Engineer: The target is a helix-turn-helix transcriptional regulator from Enterobacteriaceae.

Target sequence: MNVYGKDQFFIYGVKEMIKQMEYREQSSPLSLCLYVMAGMDPAEIFTCLTLHPPTDFAIFISAKRHYDLLNRLSSELTTLCVAEHLTLSELRQTLAVMEMLRRQNAPGSHAQNHFKFTRAEQQIMQLTLRGHSIDEIARIRGVSPVTISVQRSGLMKRTGTKSILELCALYRAYQSTPHAAGYHCHAAAL

Starting binder: SSEERLSKILNFITKIIAAIANHILSGGDDNSAFKESVKSKFSVKWSGLNKEEKKYIKEHLKSMGIDVSFLDNDDSDEIIDGIFDFVEDIVKKR

Folding the sequences together gives this model.
């Protein structure tokens, strides 16, 4: 079982819980990845899964507000999401369910990242990053300021971002990551 | 190919089981509403399957310990009830 995360203290704690329960991973050609994402914001989650994509099965230890993003980033895979403050008993139950799922099925291909900013959303984010106000963006797009505000709020909800700052950080991560958008080699185009 | 189609069907069943597991593990407070939503989604997929595909799913579930082989009727809801009971047994027996 591969264990990924940002904070080595959280990773160590989870590894110690696994040792205390005397968990023995079943021999299987199908991989299981455990993502210790407690305390991560959406940009960090996006970057983590982009650098370490799951191949068969994944367990996500994360805040509930991020579950929609996680599901889009790991489409086509069998995943379990668990709360950041899980107990040893909850981790044992989650692992037992996951081992049952791994034994009984051949999963699809590698993770398919279906998370995207739409063309309209990308335009809004590019203008936001340039420092344009909602009123200026609305004028440029030929729509009301309320329309832009609703679109940004909707985007924040579906990404689990709590602020415009977090949303911008996620968009920057999205733009810089070749995995997320079926990139053709941009270096060859330059 | 028939093997690729069966693999996709098994993946769908696994995702249903995972969705049920995620709900139970999260301590979901409205199992009735969630269960009806899962039954509705499963019923649409189930109705599109032929007899051989339905038999294959029933045999697969039986191999997991979910015996639904006696369900030859068109009622897919009992399959979902069986999956719920199975997952609850895994979670609560631990």
């Amino acid at each position: 079982m591969n264990v990924y995360g940002k904070d080595q203290f959280f990773i160590y704690g989870v590894k110690e819980m696994i040792k205390q329960m005397e968990y023995r991973e079943q021999s299987s050609p199908l991989s299981l990845c455990l993502y210790v994402m407690a305390g991560m914001d959406p940009a960090e989650i996006f970057t983590c899964l982009t650098l370490h994509p799951p191949t068969d099965f994944a367990i996500f230890i994360s805040a509930k507000r991020h579950y929609d993003l996680l599901n889009r980033l790991s489409s086509e895979l069998t995943t379990l999401c668990v709360a950041e403050h899980l107990t040893l008993s909850e981790l044992r139950q989650t692992l037992a369910v996951m081992e049952m799922l791994r034994r009984q099925n051949a999963p699809g291909s590698h993770a398919q990242n279906h998370f995207k900013f739409t063309r309209a959303e990308q335009q809004i984010m590019q203008l936001t990053l340039r420092g344009h106000s909602i009123d200026e963006i609305a004028r440029i797009r030929g729509v009301s300021p309320v329309t832009i505000s609703v679109q940004r709020s909707g985007l924040m909800k579906r990404t689990g971002t709590k602020s415009i700052l977090e949303l911008c950080a996620l968009y920057r991560a999205y733009q810089s990551t070749p995995h997320a958008a079926g990139y053709h080699c941009h270096a060859a185009a330059l | 190919s028939s093997e690729e189609r069966l693999s996709k069907i098994l993946n769908f069943i696994t995702k249903i089981i995972a969705a049920i597991a995620n709900h139970i593990l999260s301590g979901g407070d409205d199992n009735s509403a969630f269960k009806e939503s899962v039954k509705s989604k499963f019923s649409v997929k189930w109705s599109g399957l032929n007899k051989e595909e339905k038999k294959y799913i029933k045999e697969h579930l039986k191999s997991m310990g979910i015996d639904v082989s006696f369900l030859d009727n068109d009622d897919s809801d009992e399959i979902i009830d069986g999956i719920f009971d199975f997952v609850e047994d895994i979670v609560k027996k631990r």

Analyst: Every structure and binding outcome here comes from prediction, not measurement.

Engineer: The first round is T14V. In the binder's first helix, T14 rests against target T78 and N105 and hydrogen-bonds to N105. How does the variant compare with the starting design?

Analyst: It is predicted to bind about as well, so the start remains the incumbent. Valine lacks the hydroxyl and meets target A106 instead, while binder H60 leaves target Q104. The hydrogen bond seems dispensable.

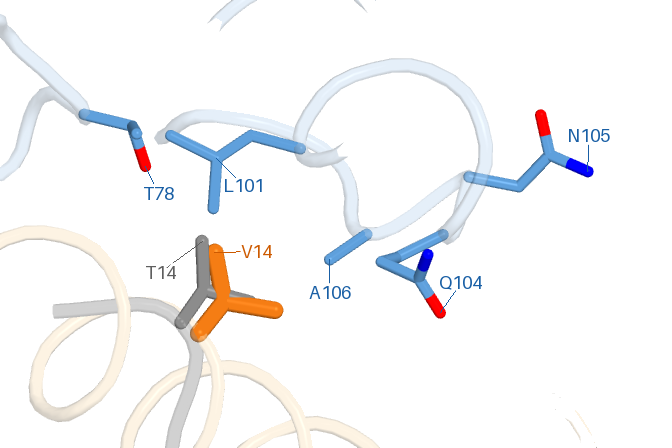
T14V near target T78, N105 and A106, with the old side chain gray, the new one orange and target residues blue. In every panel, a dashed line is a polar contact in that particular model; the description keeps to bonds found in a majority of the models.

Engineer: L25, further along that helix, lies against target Q93 and T94. How does L25Q look?

Analyst: Poor: predicted binding deteriorates, and the incumbent stays. The variant has no reliable pose to inspect, but a polar amide probably makes a weak substitute for leucine's nonpolar surface.

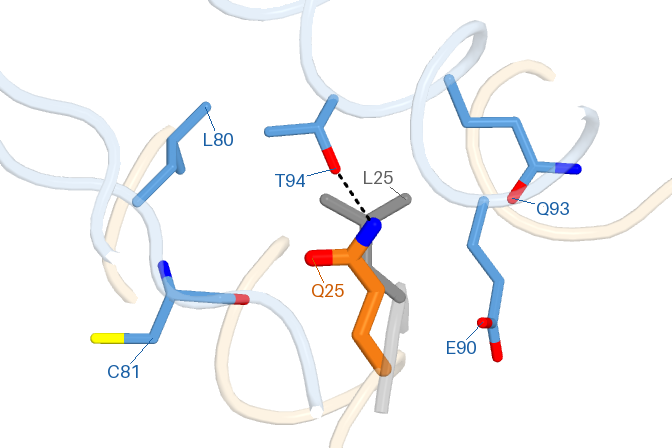
L25Q beside target L80, Q93 and T94.

Engineer: Next come T14I, A18I and M64I together. T14 contacts target T78 and N105, and A18 grazes T78, T79, L80 and L101. Binder M64, in the third helix, meets target M100 and Q104. What happens to affinity?

Analyst: The edits lower predicted affinity sharply and are dropped. The binder cannot be placed with confidence. Branched isoleucines might crowd the interface, but no single edit can be blamed.

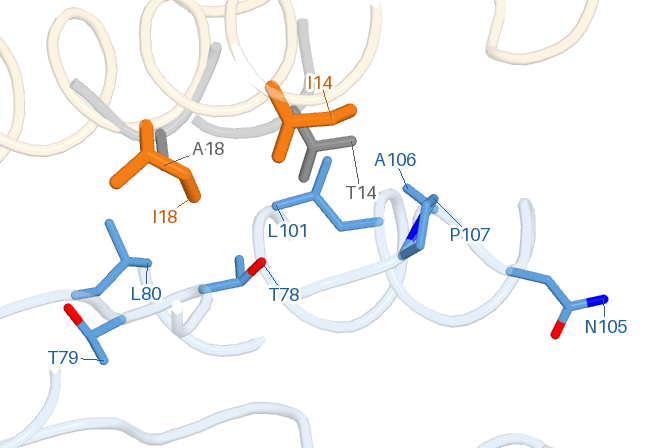
A18I and T14I with target T78, L80, L101 and N105.

Engineer: Binder L10, early in the first helix, only brushes target N105. How does L10M compare?

Analyst: It is expected to bind much as the incumbent does and isn't kept. Methionine skims target A106, and binder R94 picks up target Q93. Position 10 seems too peripheral for this swap to matter.

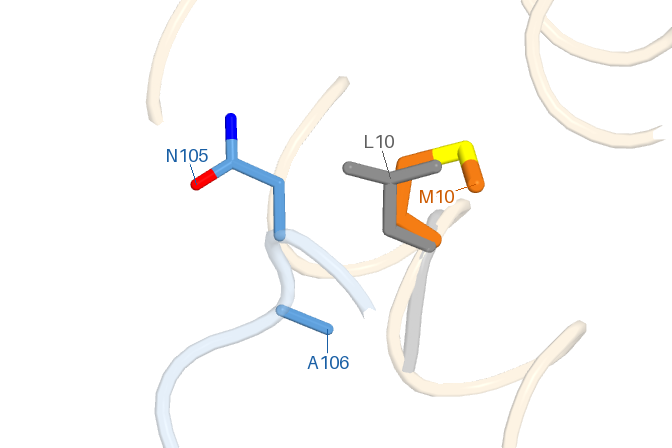
L10M near target N105 and A106.

Engineer: I90, in the binder's fourth helix, sits against A96, V97 and M100 on a target helix. How does I90F look?

Analyst: Very promising: predicted binding improves greatly, making this the new incumbent. Phenylalanine touches the same residues, and binder L25 now reaches target V97. The broad aromatic ring probably covers this hydrophobic patch more fully.

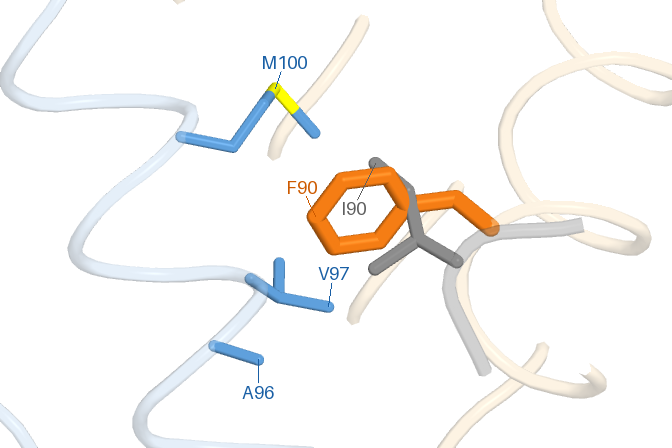
I90F against target A96, V97 and M100.

Engineer: With F90 in place, binder L10 leans on target Q104 and A106. What does L10R do to affinity?

Analyst: It leaves predicted affinity about unchanged, so leucine stays. Arginine only grazes target Q104, N105 and A106, and binder L25 loses target V97. At this edge, the charge can probably stay in water.

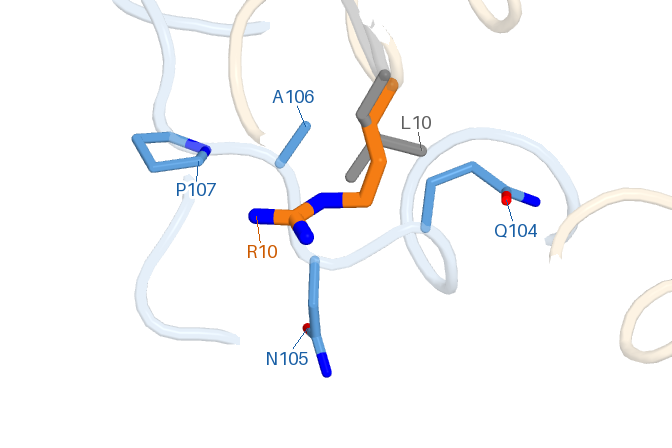
L10R near target Q104, N105 and A106.

Engineer: Binder T14 now contacts target T78 and L101. How does T14V compare in this background?

Analyst: It is modelled as binding about like the incumbent, which stands. Valine meets target Q104 instead. Again the hydroxyl appears to add little.

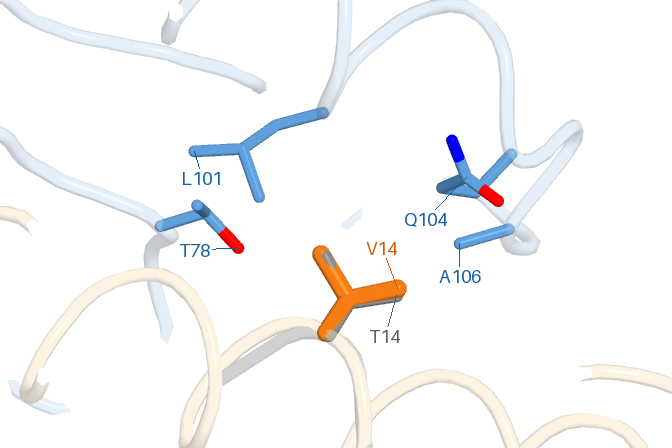
T14V among target T78, L101, Q104 and A106.

Engineer: How do A18D, L25A and V91P look together? A18 touches target L101, and L25 covers target Q93, T94 and V97. Binder V91, in the fourth helix, rests on target Q93 and shares a backbone hydrogen bond with it.

Analyst: Very poor: predicted binding falls steeply, with no trustworthy pose, and the set is discarded. Aspartate brings charge near a leucine, alanine removes nonpolar bulk, and proline can disrupt a helix. Any of these could contribute.

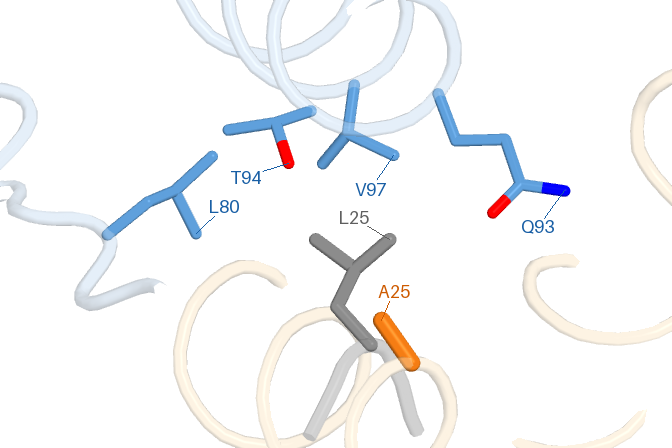
L25A near target L80, Q93, T94 and V97, with the variant laid onto the earlier design's pose.

Engineer: Now N22P, L25H and H60T. Binder N22 hydrogen-bonds to the backbone of target strand residues T79 and C81 and touches L80. L25 meets target Q93, T94 and V97, while H60, in the binder's third helix, lies against target Q104 and hydrogen-bonds to it. What happens to affinity?

Analyst: Predicted affinity drops heavily, so the incumbent holds. The pose shifts. P22 keeps target L80 but loses the hydrogen bonds, H25 retains only target Q93, now with a hydrogen bond, and T60 has no lasting partner. Binder A21 gains target V97, but binder K15 loses its salt bridge to target E76. Losing the bonds to the strand plausibly hurts, though that effect isn't isolated.

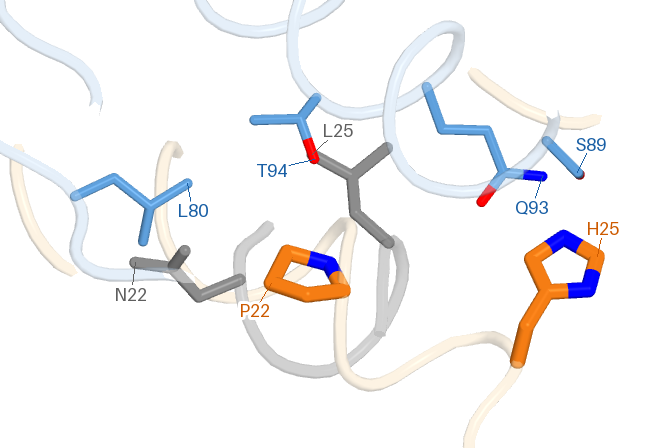
L25H and N22P near target L80, Q93 and T94, with the old binder laid onto the new pose.

Engineer: Binder S7, in the first helix, touches target P107, and L10 touches target Q104 and A106. F86, in the binder's fourth helix, rests on target M100. How does a variant with S7V, L10I and F86R compare?

Analyst: It is predicted to bind far more weakly and is set aside. V7 and I10 keep the same partners, but R86 loses target M100. Binder L25 also loses target V97, while binder T14 and M64 gain contacts. I suspect the swap of an aromatic ring for a charge beside the hydrophobic patch, but these edits only appear together.

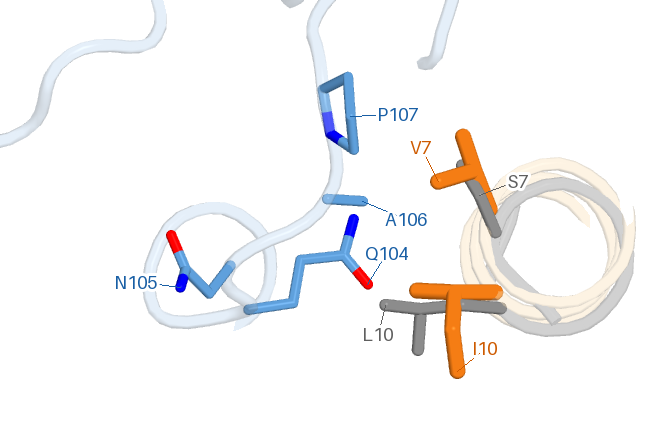
L10I and S7V beside target Q104, A106 and P107.

Engineer: Back to binder T14, against target T78 and L101. How does T14L look?

Analyst: Unremarkable, with predicted binding about unchanged, so threonine stays. Leucine meets target Q104, while binder H60 loses that residue and binder L25 loses target V97. Extra bulk here seems only to rearrange contacts.

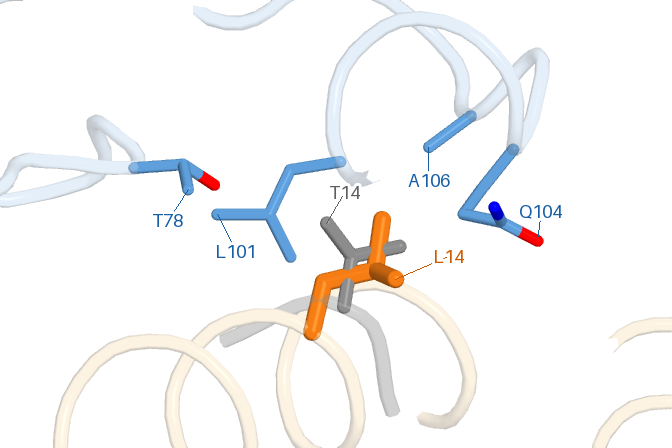
T14L among target T78, L101 and Q104.

Engineer: What do A18T, S26N and V91I do to affinity? A18 touches target L101, and S26, in the binder's first helix, has no consistent partner. V91 has its contact and backbone hydrogen bond with target Q93.

Analyst: They raise predicted affinity, and all three join the incumbent. T18 keeps target L101. N26 lies against target Y67 and hydrogen-bonds to it and to the backbone of C81. I91 preserves the Q93 interactions and adds target V97. The longer side chains at 26 and 91 may more than offset the contacts lost with target T78 and E76, but the credit belongs to the set.

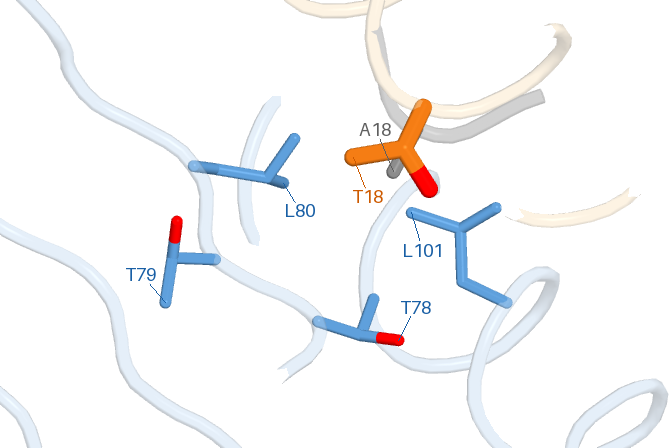
A18T beside target T78, T79, L80 and L101.

Engineer: Next are A21V, N22D and F90D. Binder A21, in the first helix, skims target L80 and V97. N22 bonds to the target backbone at T79 and C81, and F90 covers target A96, V97 and M100. How does this variant compare?

Analyst: It is expected to bind much more weakly, so nothing carries forward. No dependable pose emerges. Aspartate lacks asparagine's hydrogen-bond donor at 22 and puts charge on a nonpolar patch at 90. Either could be costly, and valine's part is unknown.

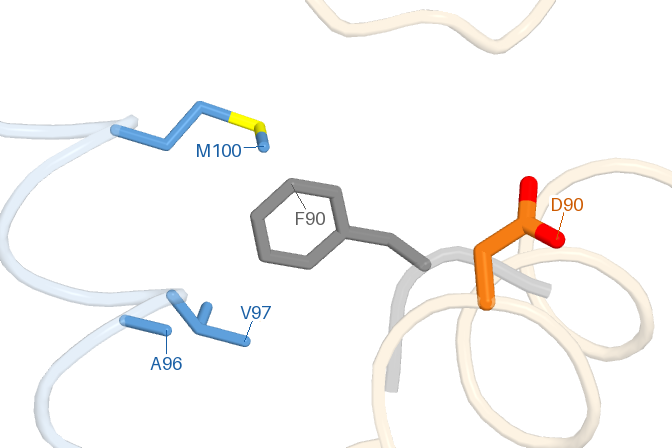
F90D with target A96, V97 and M100.

Engineer: Binder L10 now makes only glancing contact with target Q104. How does L10R look here?

Analyst: Unremarkable: computed binding hardly moves, and the incumbent stays. Arginine brushes target Q104 too, which fits a position on the rim.

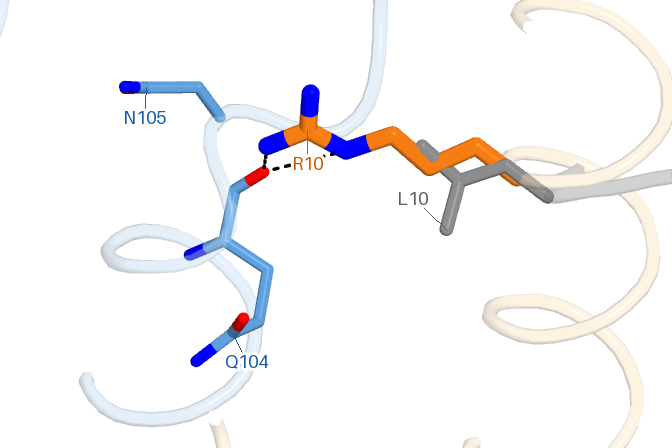
L10R near target Q104 and N105.

Engineer: What do A21Y, H60F and F90I do to affinity? A21 grazes target L80 and V97, H60 rests on target Q104, and F90 lies over target A96, V97 and M100.

Analyst: They lower predicted affinity greatly and aren't kept. The binder's placement becomes uncertain. F90I undoes an earlier gain, and tyrosine may be too large for alanine's space, but neither can be separated from H60F.

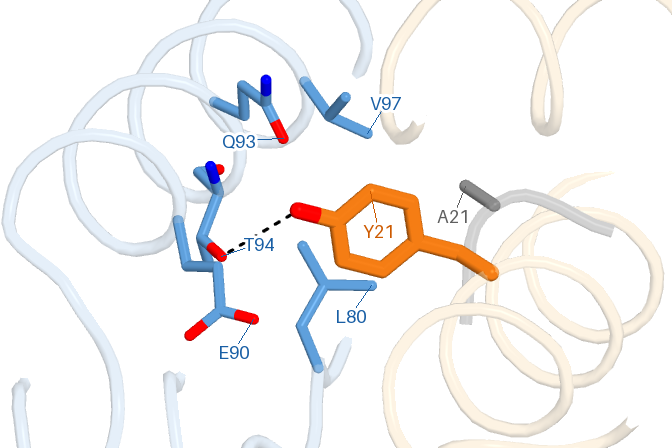
A21Y among target L80, Q93, T94 and V97.

Engineer: Binder L25 now nestles among target L80, V82, Q93, T94 and V97. How does L25M compare?

Analyst: It is predicted to bind more weakly, so leucine stays. Methionine keeps target L80, T94 and V97 but loses V82 and Q93. Since glutamine also fell short, the site probably favors leucine's branched shape as well as its hydrophobicity.

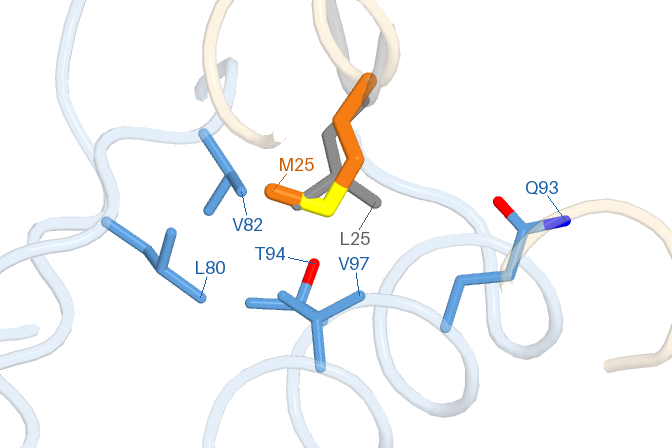
L25M among target L80, V82, Q93, T94 and V97.

Engineer: Which design is best overall?

Analyst: The incumbent, carrying A18T, S26N, I90F and V91I. Its modelled interface is confident, and it is predicted to bind far better than the start.

Final binder: SSEERLSKILNFITKIITAIANHILNGGDDNSAFKESVKSKFSVKWSGLNKEEKKYIKEHLKSMGIDVSFLDNDDSDEIIDGIFDFVEDFIKKR

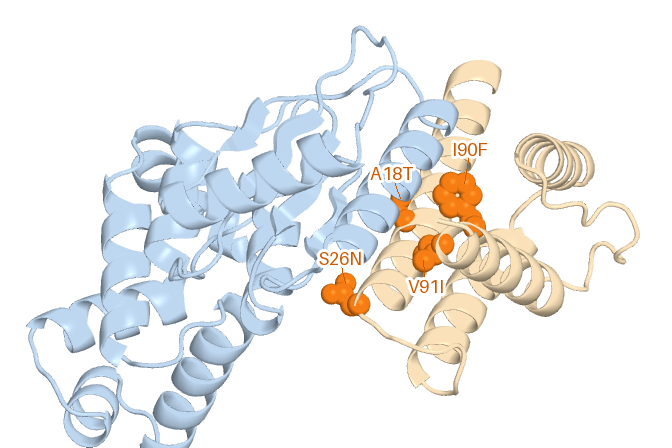
The whole final complex, with the target pale blue, the binder pale orange and side chains that differ from the start as orange spheres.

Engineer: What does this target want from a binder?

Analyst: The predictions favor a well-fitted hydrophobic center. The clearest evidence is for phenylalanine at binder position 90, over target A96, V97 and M100, and leucine at 25, between the target's strand and helix. Binder I91 adds cover on target V97, and binder I17 and T18 meet target L101.

Alongside, the favored design uses neutral amides at 22 and 26 to hydrogen-bond to the target's strand backbone and Y67. It also pairs binder K15 with target E76 and sets binder H60 and M64 against target Q104, though none of these is tested alone. Positions 10 and 14 tolerate the single edits tried but gain nothing.

The predictions argue against glutamine or methionine at 25. More tentatively, because the evidence comes from combined edits, they discourage charge at 18, 22, 86 or 90, proline in the contacting helices, and bulk at 21.